Substitutions in a nanobody against a DMP19 family protein

The starting design is a 118-residue nanobody (VHH) that rests its three CDR loops and part of its framework on a DMP19 family protein from Faecalibacillus. Every structure and effect described here is a prediction, with no binding measurement behind it.

Target, possibly a single domain: MYLRLCDLCEYGYELDQINDYQINFWLVYNFNGETGNGGVEQFLYNCHDQVDITLQTLQDVHLENSTRYLAESKEICPEKIEMYSNDEITEKLNQKDDTYYDESERECNTFLLQYLKENKEHFMKES

Starting nanobody: QVQLQESGGGLVQAGGSLRLSCAASGTPFSFLIMGWYRQAPGKERELVAGINVIGSTKYADSVKSRFTISRDNAKNTVYLQMNSLKPEDTAVYYCAARRLSSDPYLYWGQGTQVTVSS

Numbering is sequential along each chain. In CDR1, Phe31 lies against target Asp52, Ile53 and Gln56. In CDR2, Ile54 meets target Cys9, Trp26 and Leu27. In CDR3, Arg98 forms a salt bridge with target Asp20, and Leu100 packs against target Asp20, Ile23 and Ile53. Framework Tyr37 touches target Glu14 and Leu15. Each step makes substitutions in the parent, the best design so far, and is compared with it.

What does p.Arg98Lys/p.Pro104Tyr do in CDR3? It is predicted to be strongly deleterious, leaving no reliable pose. Arg98 bridged to target Asp20 and hydrogen-bonded to the target's Leu15 backbone, while Pro104 lay on target Asp16. Lysine keeps the charge but may not reach both partners as arginine's broad guanidinium does. The bulky tyrosine could equally be responsible.

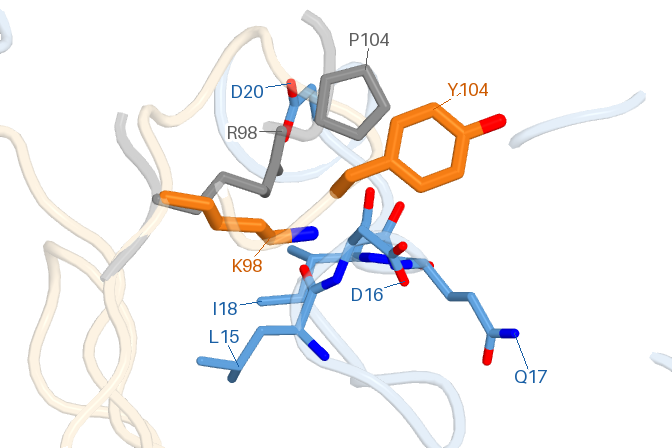
p.Arg98Lys/p.Pro104Tyr near target Leu15, Asp16 and Asp20, with old side chains gray, new ones orange and target residues blue. Each close-up shows one of several predicted models, with close polar atoms joined by dashes; the text counts only contacts that most of the models share.

What if Lys98 comes with a CDR2 change, as p.Ile54Val/p.Arg98Lys? This too is predicted to be strongly deleterious, with no dependable placement. Valine is a carbon shorter and may cover target Trp26 and Leu27 less well. Lys98, common to both variants, comes under suspicion, though it is never tested alone.

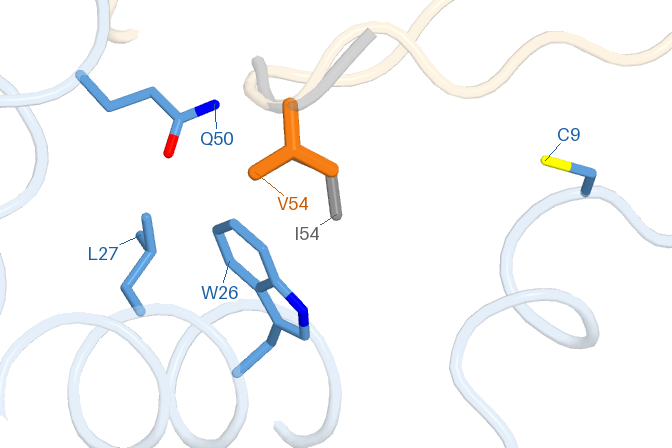
p.Ile54Val with target Cys9, Trp26, Leu27 and Gln50.

How does CDR1 take p.Pro28Thr/p.Phe31Thr? The pair is predicted to be beneficial and becomes the parent. Thr28 reaches target Asp52, where proline had no steady contact. Thr31 keeps target Asp52 and Ile53 but gives up Gln56. The pose shifts, bringing binder Lys58 onto target Gln17 and breaking binder Tyr37's hydrogen bonds. Small polar side chains may suit the surface around an aspartate better than these nonpolar rings.

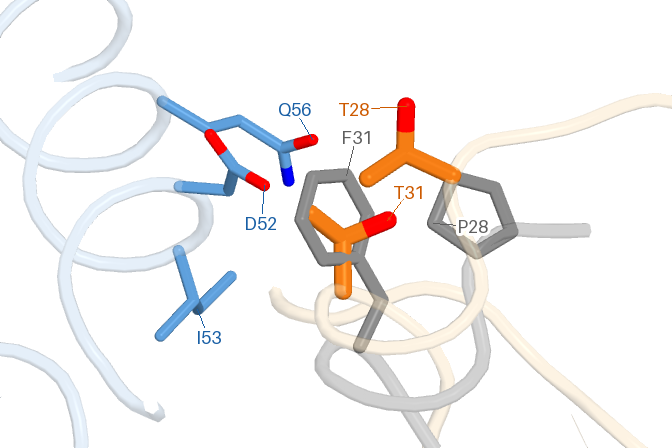
p.Pro28Thr/p.Phe31Thr with target Asp52, Ile53 and Gln56.

What follows from p.Ser56Gly/p.Ser101Tyr? A deleterious effect is predicted, and the parent stands. Ser101 hydrogen-bonded to target Asp20 and Asn24. Tyr101 packs on both and on target Tyr21, with hydrogen bonds to the target's Asp20 backbone and Tyr115. Position 56 only grazes the target with either residue. The contacts do not explain the decline, though glycine may loosen CDR2.

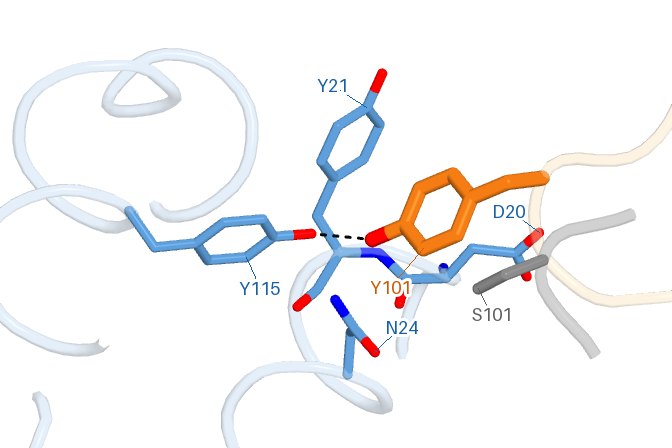
p.Ser101Tyr with target Asp20, Tyr21, Asn24 and Tyr115.

And p.Lys58Asn/p.Ser101Gly? This pair is predicted to be beneficial and is carried forward. Asn58 packs on target Gln17 as lysine did. Gly101 loses the hydrogen bond to target Asn24 but keeps its backbone bond to target Asp20. The shorter amide may suit glutamine, or glycine may ease the CDR3 turn, but the effects cannot be separated.

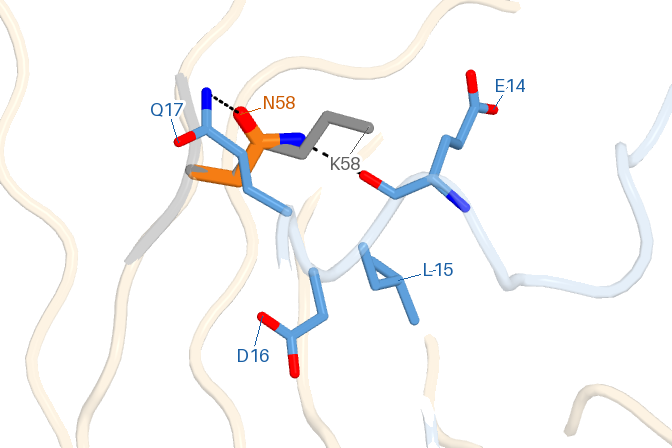
p.Lys58Asn beside target residues Glu14 to Gln17.

What happens in CDR2 with p.Val53Ile/p.Asn58Gln? The prediction is strongly deleterious, and no credible pose emerges. Binder Val53 packed against target Ile53, and binder Asn58 against target Gln17. Each substitution preserves the chemistry while adding one carbon, so at least one site may be sensitive to size.

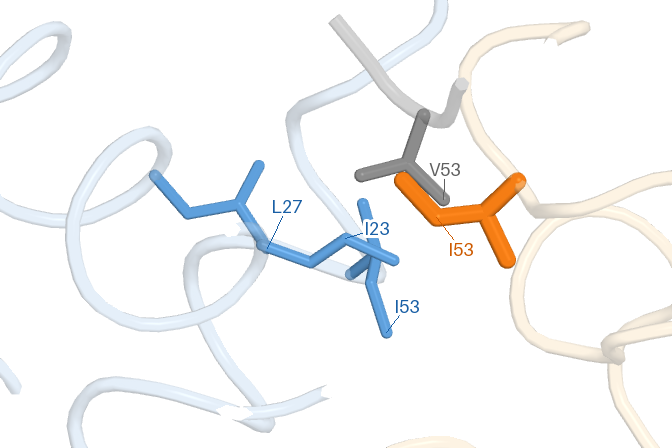
p.Val53Ile with target Ile23, Leu27 and Ile53.

What is the effect of p.Tyr59Phe/p.Ser102Glu/p.Asp103Glu? The trio is predicted to be beneficial, giving a new parent. None of the old residues had steady target contact, and Phe59 still has none. Glu102 just brushes target Asp20, and Glu103 brings a like charge near it, which would normally repel. These contacts leave the gain unexplained.

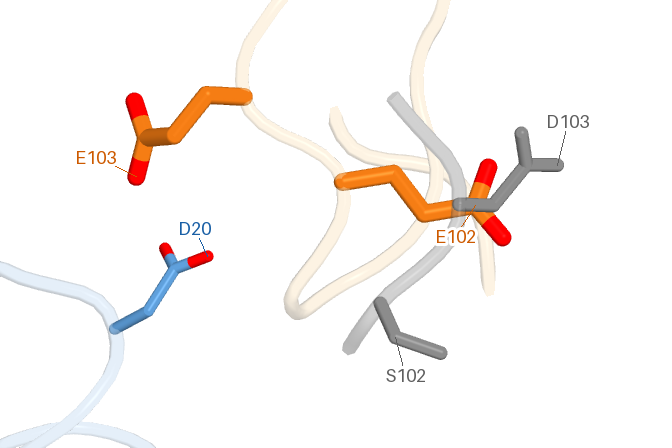
p.Ser102Glu/p.Asp103Glu near target Asp20.

How does p.Asn52Trp/p.Asn58Ser/p.Leu100Tyr fare? It is predicted to be strongly deleterious, with no trustworthy pose. Binder Asn52 and Leu100 both packed against target Ile23, so two large rings may overcrowd that spot. Ser58 also shortens the side chain that met target Gln17.

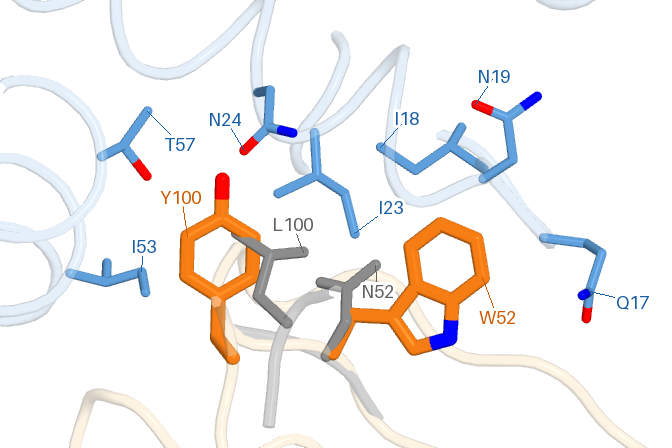
p.Asn52Trp/p.Leu100Tyr with target Ile18, Ile23, Asn24 and Ile53.

What comes of p.Thr57Ser/p.Gly101Ser? The predicted effect is deleterious. Binder position 57 loses its backbone-to-backbone hydrogen bond with target Gln17, and Ser101 merely skims target Asp20. As the pose shifts, binder Ile54 leaves target Tyr13 and binder Tyr37 bonds to target Glu14 again. Threonine's branch may help hold the extended backbone that pairs with the target loop.

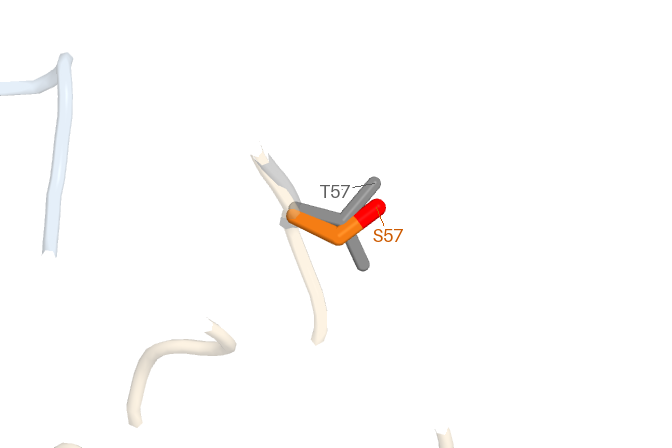
p.Thr57Ser, with no target residue close enough to be drawn.

What about p.Thr28Ile/p.Phe59Tyr/p.Glu103Asp, which includes two reversions? This combination is also predicted to be deleterious. Ile28 still touches target Asp52 but has no hydroxyl to offer it, and neither Tyr59 nor Asp103 makes steady contact. The binder moves, losing hydrogen bonds from its Val53 to target Gln50 and from its Ser56 to target Leu15. Removing the like charge near target Asp20 is evidently not enough to offset the rest.

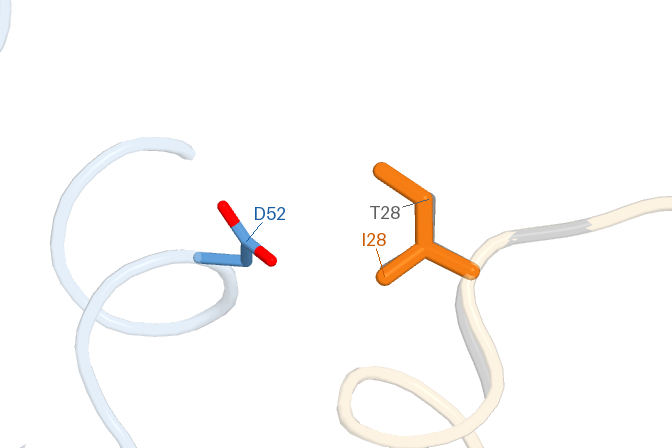
p.Thr28Ile beside target Asp52.

Where does p.Ile54Leu/p.Leu100Gly lead? To a predicted effect that is strongly deleterious, without a convincing pose. In the parent, Ile54 nestles among target Tyr13, Ile18, Trp26 and Leu27, while Leu100 covers target Ile23 and Ile53. Leucine branches differently from isoleucine and glycine has no side chain, so both hydrophobic contacts may suffer.

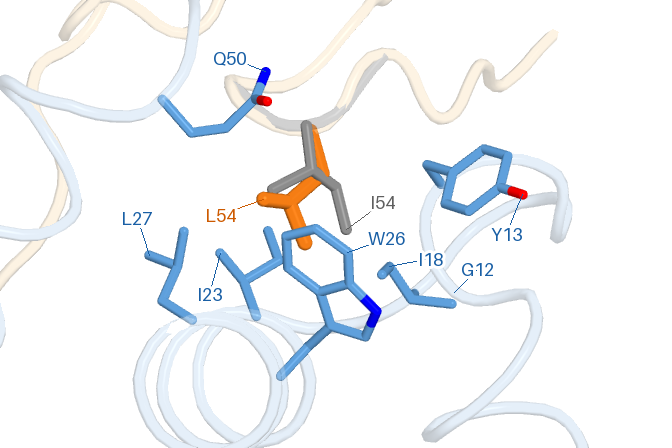
p.Ile54Leu with target Tyr13, Ile18, Trp26 and Leu27.

What does p.Ser56Lys/p.Leu100Ile/p.Gly101Ser change? It is predicted to be strongly deleterious. Ile100 and Ser101 keep their predecessors' partners, but Lys56 loses both the hydrogen bond to the target's Leu15 backbone and the packing on target Ile18. In the shifted pose, binder Ile54 leaves target Tyr13 and Ile18. A long lysine may fit poorly where serine bonded, although it is not the only change.

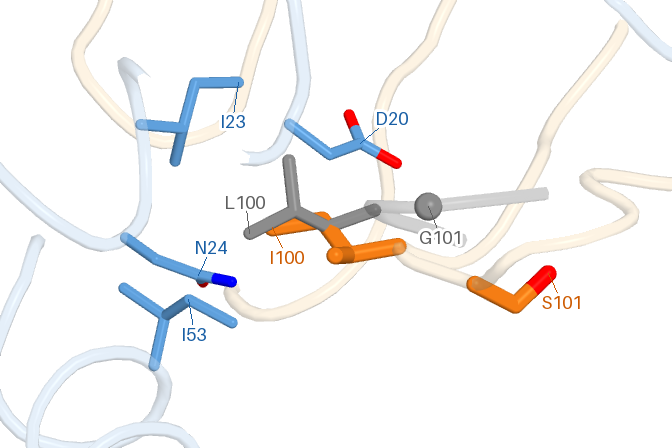
p.Leu100Ile/p.Gly101Ser with target Asp20, Ile23, Asn24 and Ile53.

How is p.Asn58Leu/p.Glu102Asn received? A strongly deleterious effect is predicted. Leu58 leaves target Gln17 for target Tyr13 and Ile18, and Asn102 gains a backbone hydrogen bond to target Asp20. Meanwhile the pose shifts and binder Ile54 loses Tyr13 and Ile18. The leucine may be competing for the same hydrophobic patch.

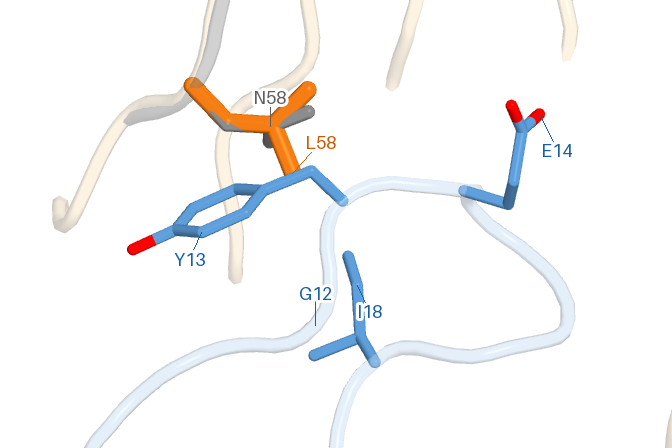
p.Asn58Leu with target Gly12, Tyr13, Glu14 and Ile18.

What results from p.Thr28His/p.Thr31Phe in CDR1? The pair is predicted to be strongly deleterious. His28 adds a hydrogen bond to target Asp52, and Phe31 regains target Gln56. Yet the binder moves, and its CDR2 loses contact with target Gln50, Tyr13 and Ile18. Larger CDR1 side chains may gain locally while levering the neighboring loop out of place.

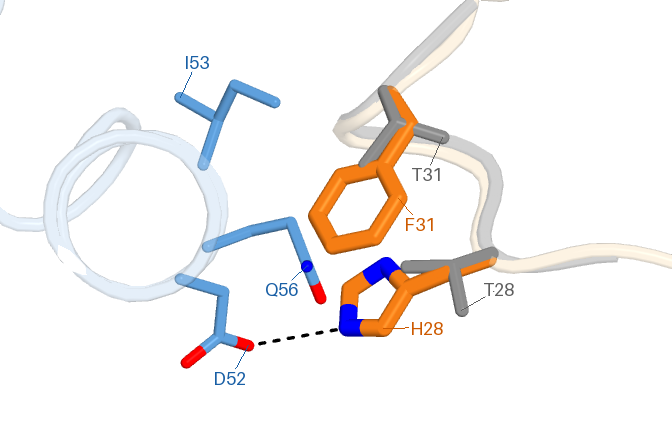
p.Thr28His/p.Thr31Phe with target Asp52, Ile53 and Gln56.

What does p.Thr31His/p.Val53Phe do? It is predicted to be strongly deleterious, and no reliable pose is found. Binder Thr31 and Val53 both lay against target Ile53, and Val53's backbone bonded to target Gln50. Two rings may be too much for this helix face, consistent with the other enlargements at either position.

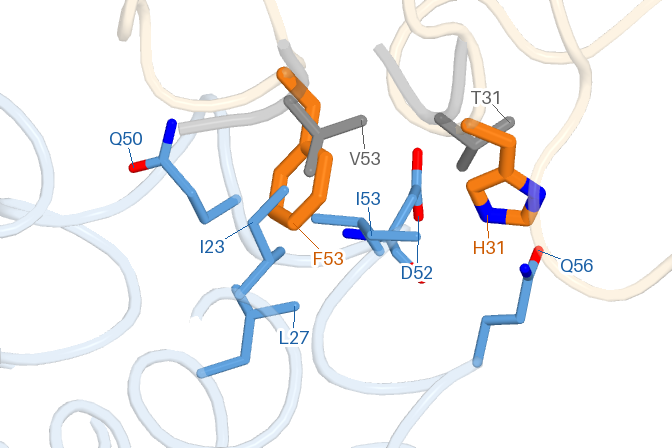
p.Thr31His/p.Val53Phe with target Gln50, Asp52, Ile53 and Gln56.

The best design overall is the parent from the seventh step, carrying p.Pro28Thr/p.Phe31Thr/p.Lys58Asn/p.Tyr59Phe/p.Ser101Gly/p.Ser102Glu/p.Asp103Glu. It is predicted to be far better than the start, although its modelled interface is only moderately certain.

Its sequence: QVQLQESGGGLVQAGGSLRLSCAASGTTFSTLIMGWYRQAPGKERELVAGINVIGSTNFADSVKSRFTISRDNAKNTVYLQMNSLKPEDTAVYYCAARRLGEEPYLYWGQGTQVTVSS

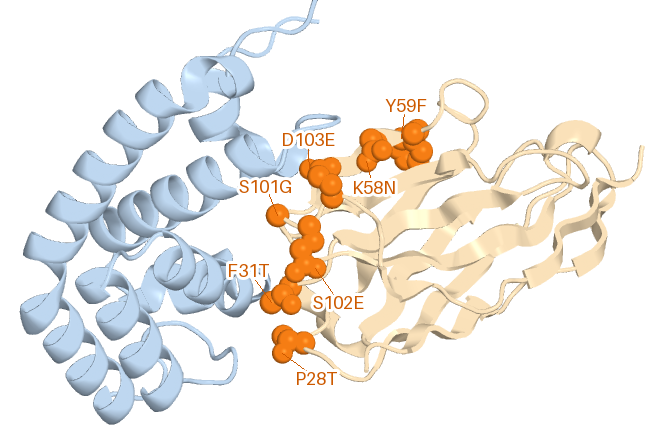
The final complex, with the target pale blue, the binder pale orange and side chains that differ from the start as orange spheres.

Because the substitutions came in groups, the preference at any one position is an inference. The predictions favor hydrophobic residues of modest size at the center: binder Ile54 among target Tyr13, Ile18, Trp26 and Leu27, binder Leu100 over target Ile23 and Ile53, and binder Val53 against target Ile53. Around them they favor compact polar residues: binder Thr28 and Thr31 by target Asp52, Asn52 by target Ile23, and Ser56, Thr57 and Asn58 along the target loop from Leu15 to Ile18. Target Asp20 is best met by the charge of binder Arg98 and the backbone of Gly101. Binder Phe59, Glu102 and Glu103 accompany a gain whose cause is unclear.

The predictions weigh against added bulk at binder positions 31, 52 and 53, and against assuming that conservative swaps at 54, 58, 98 or 100 are safe. They also disfavor trading the CDR2 fit for contacts elsewhere, since the poorer variants that shift pose all pull binder Ile54 off target Tyr13 and return framework Tyr37 to target Glu14 or Leu15.